Substitutions in a nanobody against a Cytophagales DUF493 protein

The target was a DUF493 domain-containing protein from Cytophagales, possibly a single domain of the full protein. The site took in a strand surface of mixed polar and nonpolar residues, neighbouring helices bearing aromatic side chains, and the hydrophobic C-terminal tail.

Target sequence: MSWDVEAFRQKLEDQHQFPGEYMFKFIVPHGKKDELLGLLPKDGKTTFRESSSKTYISITCKAKVQTSQVVLDVYIAANQVEGCIAL

Starting nanobody: EVQLVESGGGLVQPGGSLRLSCAASGFTFSDYIMSWVRQAPGKGLEWVATIADKIGIIDYVDSVKGRFTISRDNAKKSLYLQMNSLRAEDTAVYYCAAHPYSGFYEVELLDYRGQGTLVTVSS

Folding the sequences together gives this model.
């Protein structure tokens, strides 16, 4: 894991209210779409936007999350997806 | 040092237009994905738009599609947001943010956002 998870947790707590809505946004290689989608909250509203070359896909998920840990768990899992960019 | 300075906010009537600017320094601007985010009074941060020109992505939150246009000028190290047909719900402090094309670093830190520029849409 290439980032400081506890520093990230603190910024989530400082910048957002929990429980509350959180918007996840990731860019992945197009072949990783389903892998990333499987990591997102199932009750979320998810939309997609392909790159002009269709090599990448942007995935946006708006979901109500109970705690900052729910958000962290998504990012920890998403960090394992090759080529994933978190926005 | 990295700096992002937003400008162009103000008071505008519903249906009006504003153009926001973000001046960047202290990093290789063209190597970064750029975004606009906003924070309405008493709310959390909301993503508005992203431009990742190296991979051909320009994307907007649904509520602003067709009304807002994100653009950048890499030679001037500047990011823009043209906001048309403004609504009361667009009232917020707007921030620009920079993200590398790899890793999770910028999501974690928001270190690359400025002080913001206030947009108030009110009749």
């Amino acid at each position: 894991m290439s980032w400081d998870v506890e520093a990230f947790r603190q910024k989530l707590e400082d910048q957002h209210q929990f429980p509350g809505e959180y918007m996840f946004k990731f860019i992945v290689p197009h072949g990783k779409k389903d892998e990333l989608l499987g990591l997102l909250p199932k009750d979320g509203k998810t939309t997609f936007r392909e790159s002009s070359s269709k090599t990448y896909i942007s995935i946006t998920c708006k979901a109500k999350v109970q705690t900052s840990q729910v958000v962290l768990d998504v990012y920890i899992a998403a960090n394992q997806v090759e080529g994933c960019i978190a926005l | 040092e990295v700096q992002l300075v937003e400008s162009g906010g103000g008071l505008v009537q519903p249906g009006g237009s504003l153009r926001l600017s973000c001046a960047a320094s202290g990093f290789t601007f063209s190597d970064y994905i750029m975004s606009w985010v906003r924070q309405a009074p008493g709310k959390g941060l909301e993503w508005v738009a992203t431009i990742a020109d190296k991979i051909g992505i320009i994307d907007y939150v649904d509520s602003v599609k067709g009304r807002f246009t994100i653009s950048r000028d890499n030679a001037k190290k500047s990011l823009y947001l043209q906001m048309n047909s403004l609504r009361a719900e667009d009232t917020a402090v707007y921030y620009c943010a920079a993200h590398p094309y790899s890793g999770f670093y910028e999501v974690e830190l928001l270190d690359y956002r400025g002080q913001g520029t206030l947009v108030t849409v009110s009749s």

Residues were numbered sequentially along each chain, not by an antibody scheme. All structures and outcomes here were computed, not measured, and real binding may differ.

At the start, the binder's CDR2 lay along the target's strands, its CDR3 reached the helices and tail, and its CDR1 also touched the tail. Each mutant was made from and compared with the parent, meaning the best design up to that point.

Against the parent, F104I in CDR3 was predicted to leave binding about unchanged. The phenylalanine had rested against target W3, Y75, A78, N79 and A86, whereas the isoleucine found no lasting partner. Binder L110 picked up target F8 and K11, which may have offset the loss. The parent was kept.

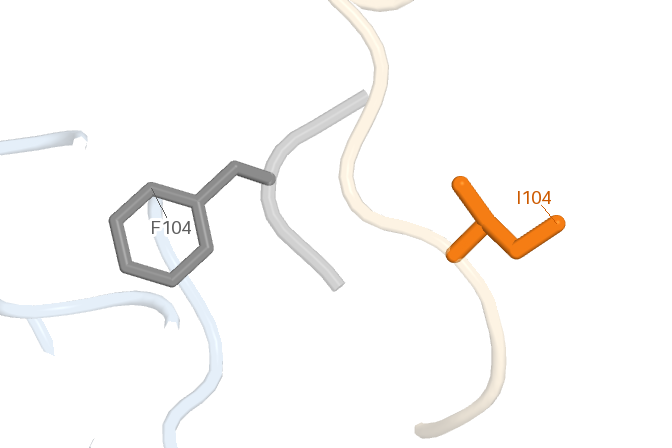
F104I, with the old binder laid onto the new pose, the old side chain gray and the new one orange; target residues, blue in close-ups, are too distant to appear. Throughout, dashed lines are the polar contacts of just the one model drawn; a bond that most other predictions lack is treated as absent in the text.

According to the prediction, the CDR2 mutant I57F bound much like the parent. The ring retained the isoleucine's contacts with target I27 and S58 and traded S51 for R49. The strand surface apparently had room for an aromatic group without rewarding it, and the substitution was dropped.

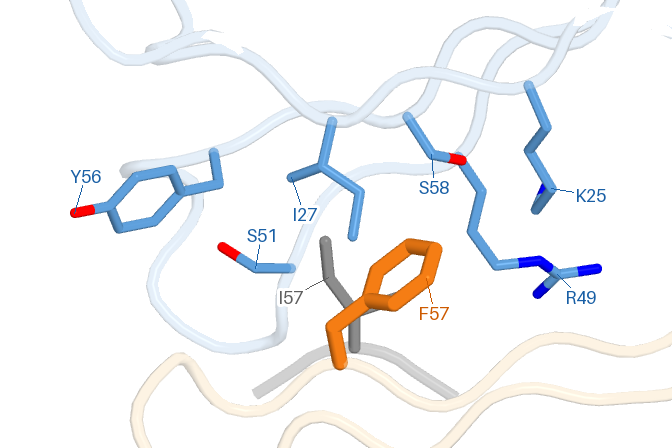
I57F with target K25, I27, R49, S51, Y56 and S58.

Introducing V107L in CDR3 was expected to leave binding intact. The valine had leaned on target F8, while the longer leucine only grazed A86 and L87. That contact with F8 therefore seemed dispensable in this background. Valine stayed.

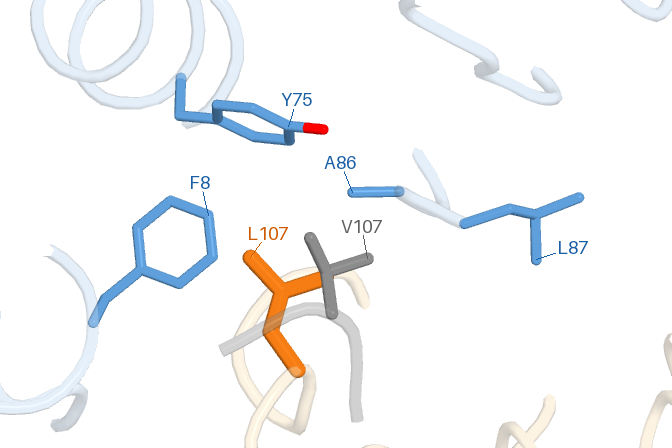
V107L with target F8, Y75, A86 and L87.

The binder with G56L in CDR2 and Y101W in CDR3 was a weaker predicted hit than the parent. Binder G56 had shared a backbone hydrogen bond with target S52, and binder Y101 had brushed target I85. The mutant could not be placed reliably and was set aside. Glycine may allow a backbone shape that leucine resists, but neither substitution could be blamed individually.

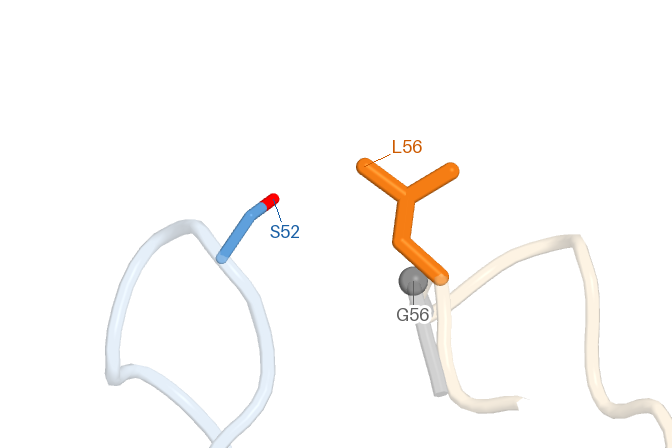
G56L with target S52.

Following I57L in CDR2, the nanobody was predicted to bind more strongly. Leucine kept target S51 and S58, while both this position and binder I55 lost touch with target I27. The contacts alone did not explain the gain, though moving the side-chain branch away from the backbone may have eased the fit. This mutant became the parent.

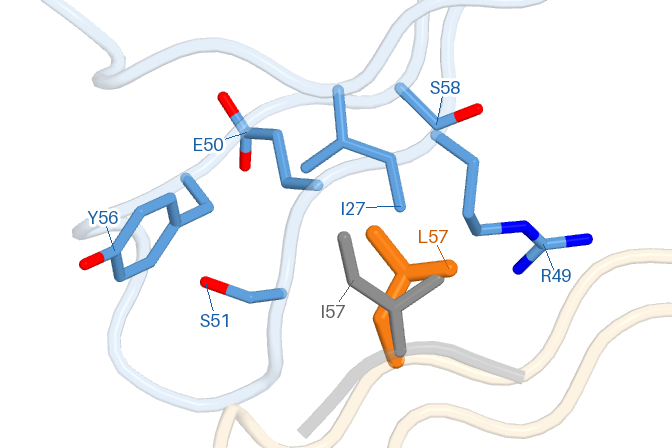
I57L with target I27, R49, E50, S51, Y56 and S58.

Against the parent, I33W in CDR1 with F104V in CDR3 was predicted to make a far poorer binder. Binder I33 had touched target I85, and binder F104 had lain among target F26, A78, N79, C84 and A86. No dependable arrangement emerged for the mutant. Crowding by tryptophan, lost coverage with valine, or both could have disturbed the hold on the tail. Neither was kept.

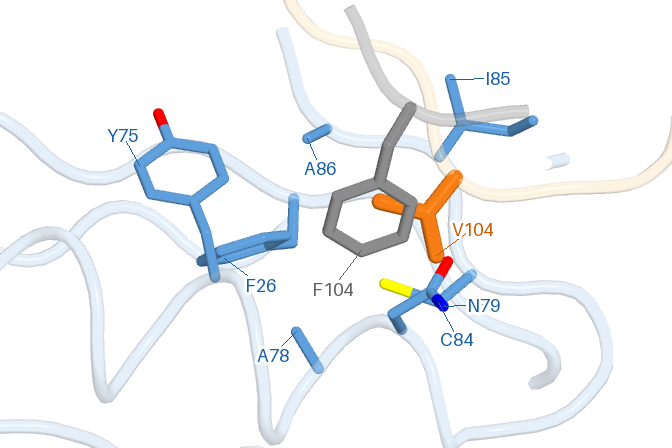
F104V with target F26, Y75, A78, N79, C84, I85 and A86.

According to the prediction, the CDR3 mutant carrying E106P and E108L bound better than the parent. Binder E106 had lacked a stable partner, whereas proline sat against target F8 and Y75. Position 108 went from skimming target K11 to skimming Q15, H16 and M23. Replacing charges with nonpolar groups plausibly suited this aromatic patch, although the credit could not be divided. Both substitutions were carried forward.

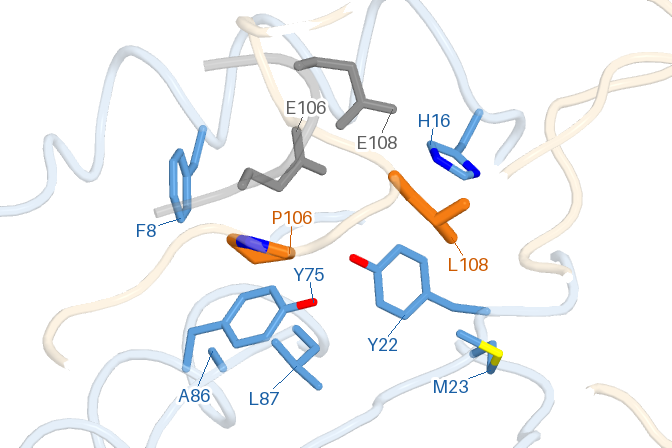
E106P and E108L with target F8, H16, Y22, M23, Y75, A86 and L87.

Introducing I55T in CDR2 lowered predicted binding sharply. Threonine still met target Y56, as isoleucine had, and added a backbone-mediated hydrogen bond with target S51. Elsewhere the binder gained target Q15, I27 and L87 contacts and lost C84. These changes hardly accounted for so large a drop, but a smaller, polar side chain may have covered the tyrosine ring poorly. Isoleucine stayed.

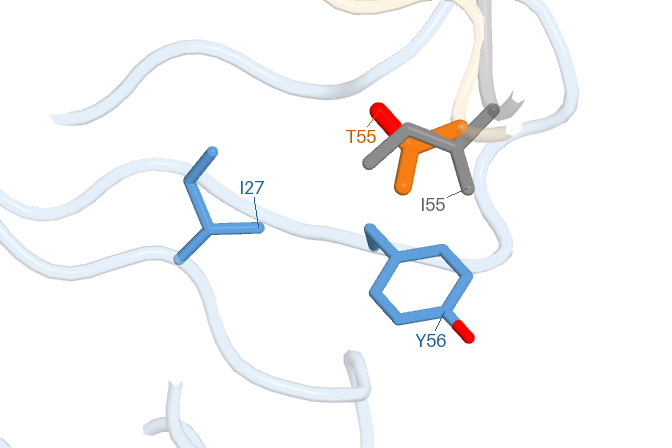
I55T with target I27 and Y56.

The binder with H99L in CDR3 was modelled as a hit comparable to the parent. Histidine had rested on target L87, which leucine scarcely reached, and binder I33 also lost that residue. Some loosening at the end of the tail thus seemed tolerable. The parent was retained.

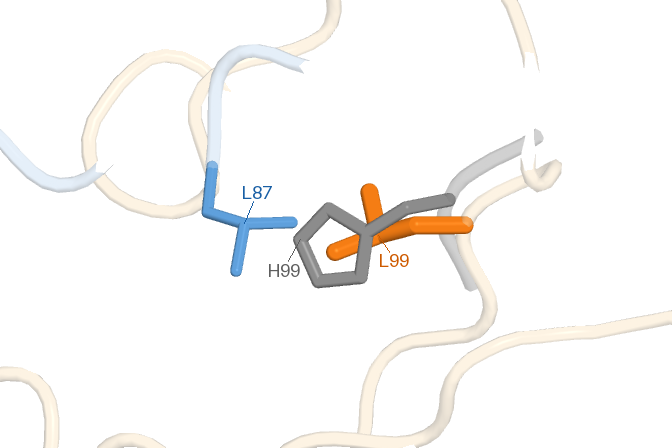
H99L with target L87.

Following H99Y, the nanobody was expected to bind about as strongly as before. Tyrosine preserved the ring contact with target L87. Binder V61 and P106 gained target M23 and W3, respectively, and binder D62 formed a salt bridge with target K45. These additions brought no evident benefit, so histidine stayed.

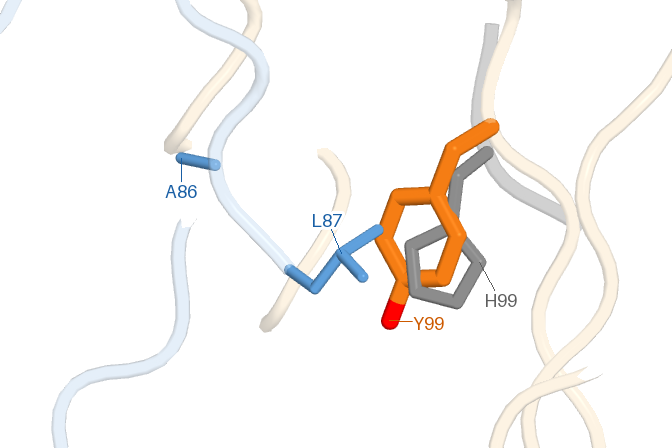
H99Y with target A86 and L87.

Against the parent, G56T in CDR2 with P106V in CDR3 was predicted to give a poorer binder. Threonine kept the backbone pairing with target S52 and added a further hydrogen bond to it, while valine met target F8 and Y75 as proline had. However, binder I33 lost target L87, and binder F104 lost target F26 and C84. Glycine and proline both shape loops, so either replacement might have altered the seating. Both were dropped.

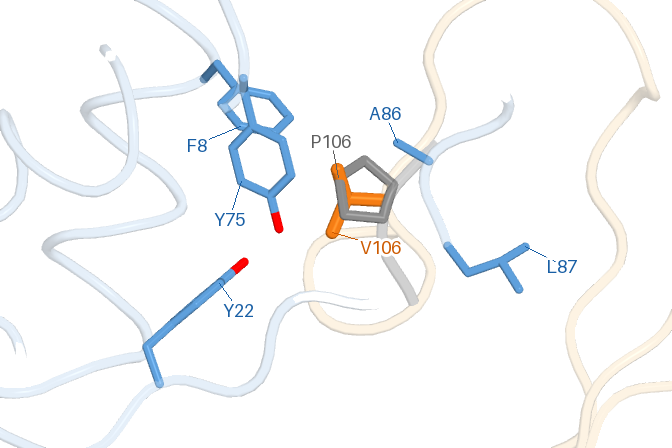
P106V with target F8, Y22, Y75, A86 and L87.

According to the prediction, the CDR2 mutant D59M bound worse than the parent. Aspartate had formed a salt bridge with target K25 and lain against R49. Methionine touched target K25 and S58 without pairing any charge, and neighbouring binder L57 slid from target S58 toward I27 and R49. A nonpolar side chain probably suited this basic patch poorly. Aspartate was retained.

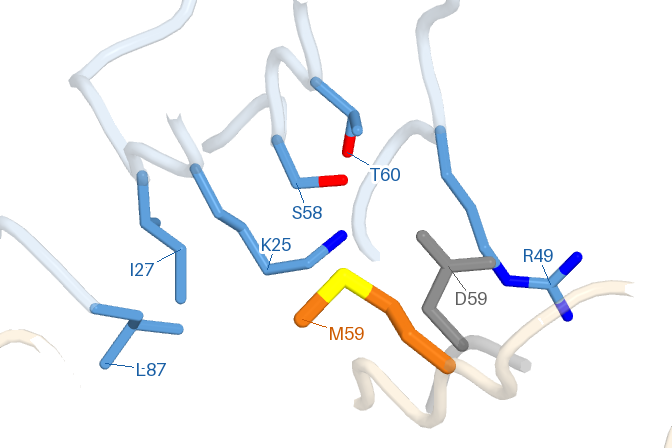
D59M with target K25, I27, R49, S58, T60 and L87.

Introducing L57V in CDR2 was expected to lower binding. The shorter valine kept target S51 but exchanged S58 for I27, and binder I33 and H99 both came away from target L87. Like the earlier isoleucine, valine branches next to the backbone, which may have fitted less well here. Leucine stayed.

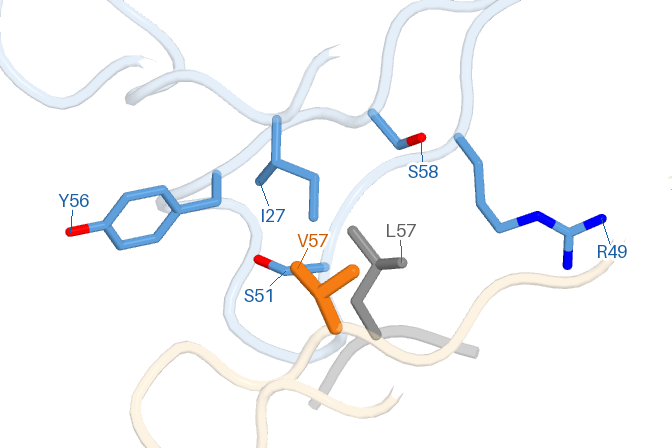
L57V with target I27, R49, S51, Y56 and S58.

The binder with L57T was a weaker computed hit than the parent. Threonine gave up target S51 and S58 for I27, and the nanobody shifted on the target. Binder D59 gained a salt bridge with target R49, but binder I33, H99 and F104 lost contacts along the tail. A short, polar side chain seemed unable to fill leucine's place, and the parent stood.

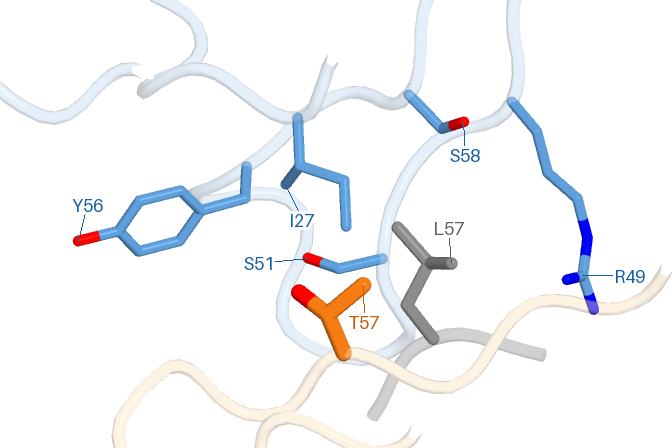
L57T with target I27, R49, S51, Y56 and S58.

Following P106I in CDR3, the nanobody was predicted to bind more weakly. Isoleucine kept target F8 and Y75 and also reached W3 and A86, while binder I33 lost target L87 and binder F104 lost target F26. Since broader local contact did not help, proline's value probably lay in its compact ring or its restraint of the loop. Proline stayed.

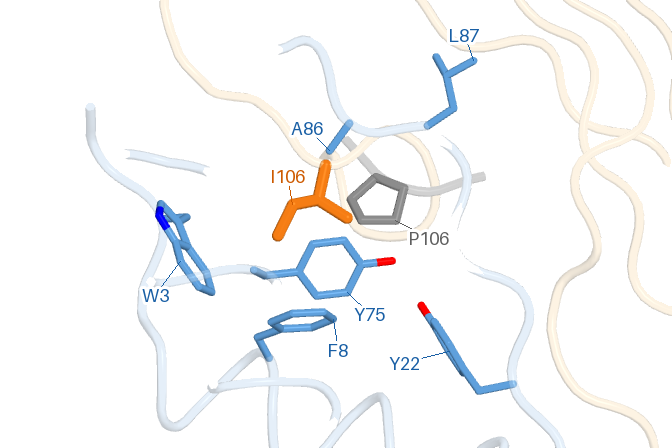
P106I with target W3, F8, Y22, Y75, A86 and L87.

Against the parent, D59N in CDR2 was predicted to leave binding much the same. Asparagine remained beside target R49 but lost the salt bridge to K25, while binder I55 gained backbone hydrogen bonding with target S52. Taken with the methionine result, this suggested that small size and polarity mattered more than charge, though the new bonding may have compensated. The substitution was not carried forward.

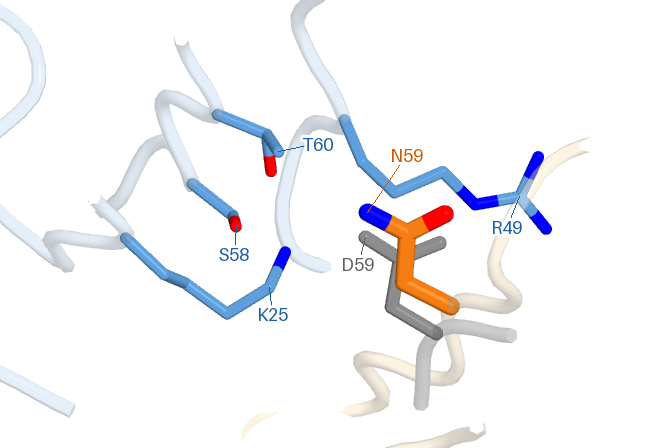
D59N with target K25, R49, S58 and T60.

According to the prediction, the CDR1 mutant I33A bound worse than the parent. Isoleucine had spanned target I85 and L87, whereas alanine made no sustained contact. Binder T50 picked up target L87, but the hydrophobic tail apparently needed more cover from position 33 than a methyl group offered. Isoleucine was retained.

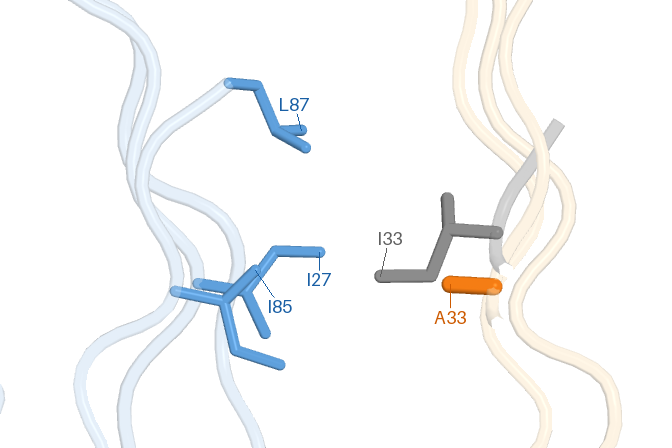
I33A with target I27, I85 and L87.

Introducing F104I into the current parent's CDR3 raised predicted binding. Isoleucine kept target W3, Y75, N79 and A86, released F26, A78 and C84, and gained F8. Binder Y101 settled on target I85, and binder L108 made a backbone-mediated hydrogen bond with target H16. The same substitution had been neutral in the starting nanobody, so the intervening changes, perhaps those nearby in CDR3, seemed to have positioned the smaller side chain to engage. It was kept.

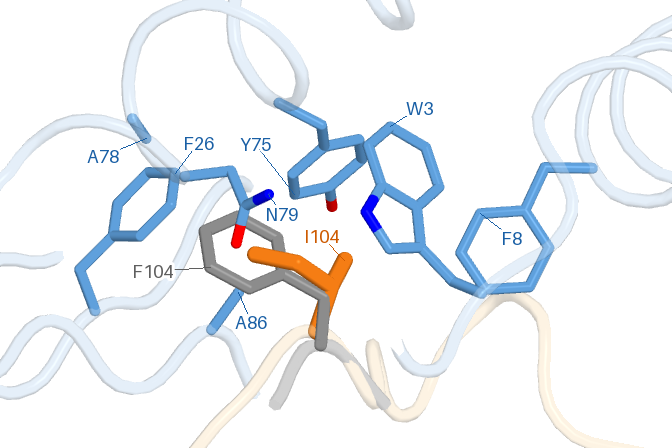
F104I with target W3, F8, F26, Y75, A78, N79 and A86.

The best design overall carried I57L, F104I, E106P and E108L. Its predicted binding was far better than that of the starting nanobody, and its interface was modelled with confidence.

Final nanobody: EVQLVESGGGLVQPGGSLRLSCAASGFTFSDYIMSWVRQAPGKGLEWVATIADKIGLIDYVDSVKGRFTISRDNAKKSLYLQMNSLRAEDTAVYYCAAHPYSGIYPVLLLDYRGQGTLVTVSS

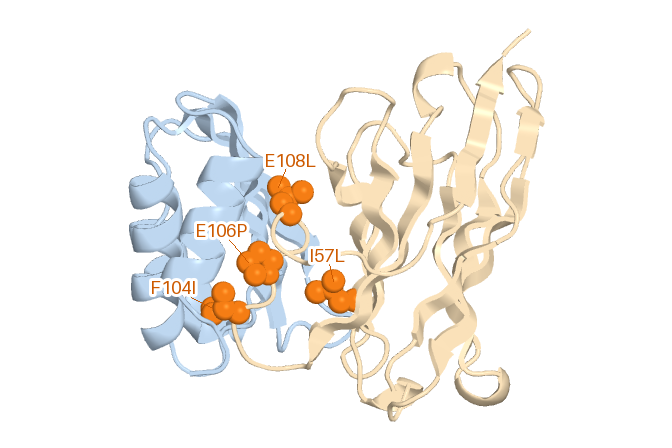
The whole final complex, with the target pale blue, the binder pale orange and the side chains that differ from the start as orange spheres.

Over the target's helices and tail, the predictions favoured a nonpolar, well-shaped CDR3. Binder I104 and P106 sat against target F8 and Y75, with isoleucine outdoing phenylalanine only after the other substitutions were present. Binder L108, tested only together with P106, lay on target H16, Y22 and M23, while binder L109 and D111 engaged target K11. The tail was held by backbone hydrogen bonds from binder G103 and Y105 to target A86, and by a medium-sized aliphatic side chain at binder position 33. Position 99 accepted histidine, leucine or tyrosine.

Along the strands, the predictions favoured hydrophobic isoleucine at binder position 55 against target Y56, leucine at 57, and aspartate or asparagine at 59 beside target K25 and R49. Binder G56 paired with the backbone of target S52, and framework W47 covered target M23 and K25. The predictions disfavoured alanine at binder position 33, threonine at 55, valine or threonine at 57, methionine at 59 and isoleucine at 106. The pairs that replaced G56, and I33W with F104V, also fared poorly, though their individual effects remained unresolved. Overall, predicted binding seemed to depend more on side-chain shape and loop context than on simply adding contacts.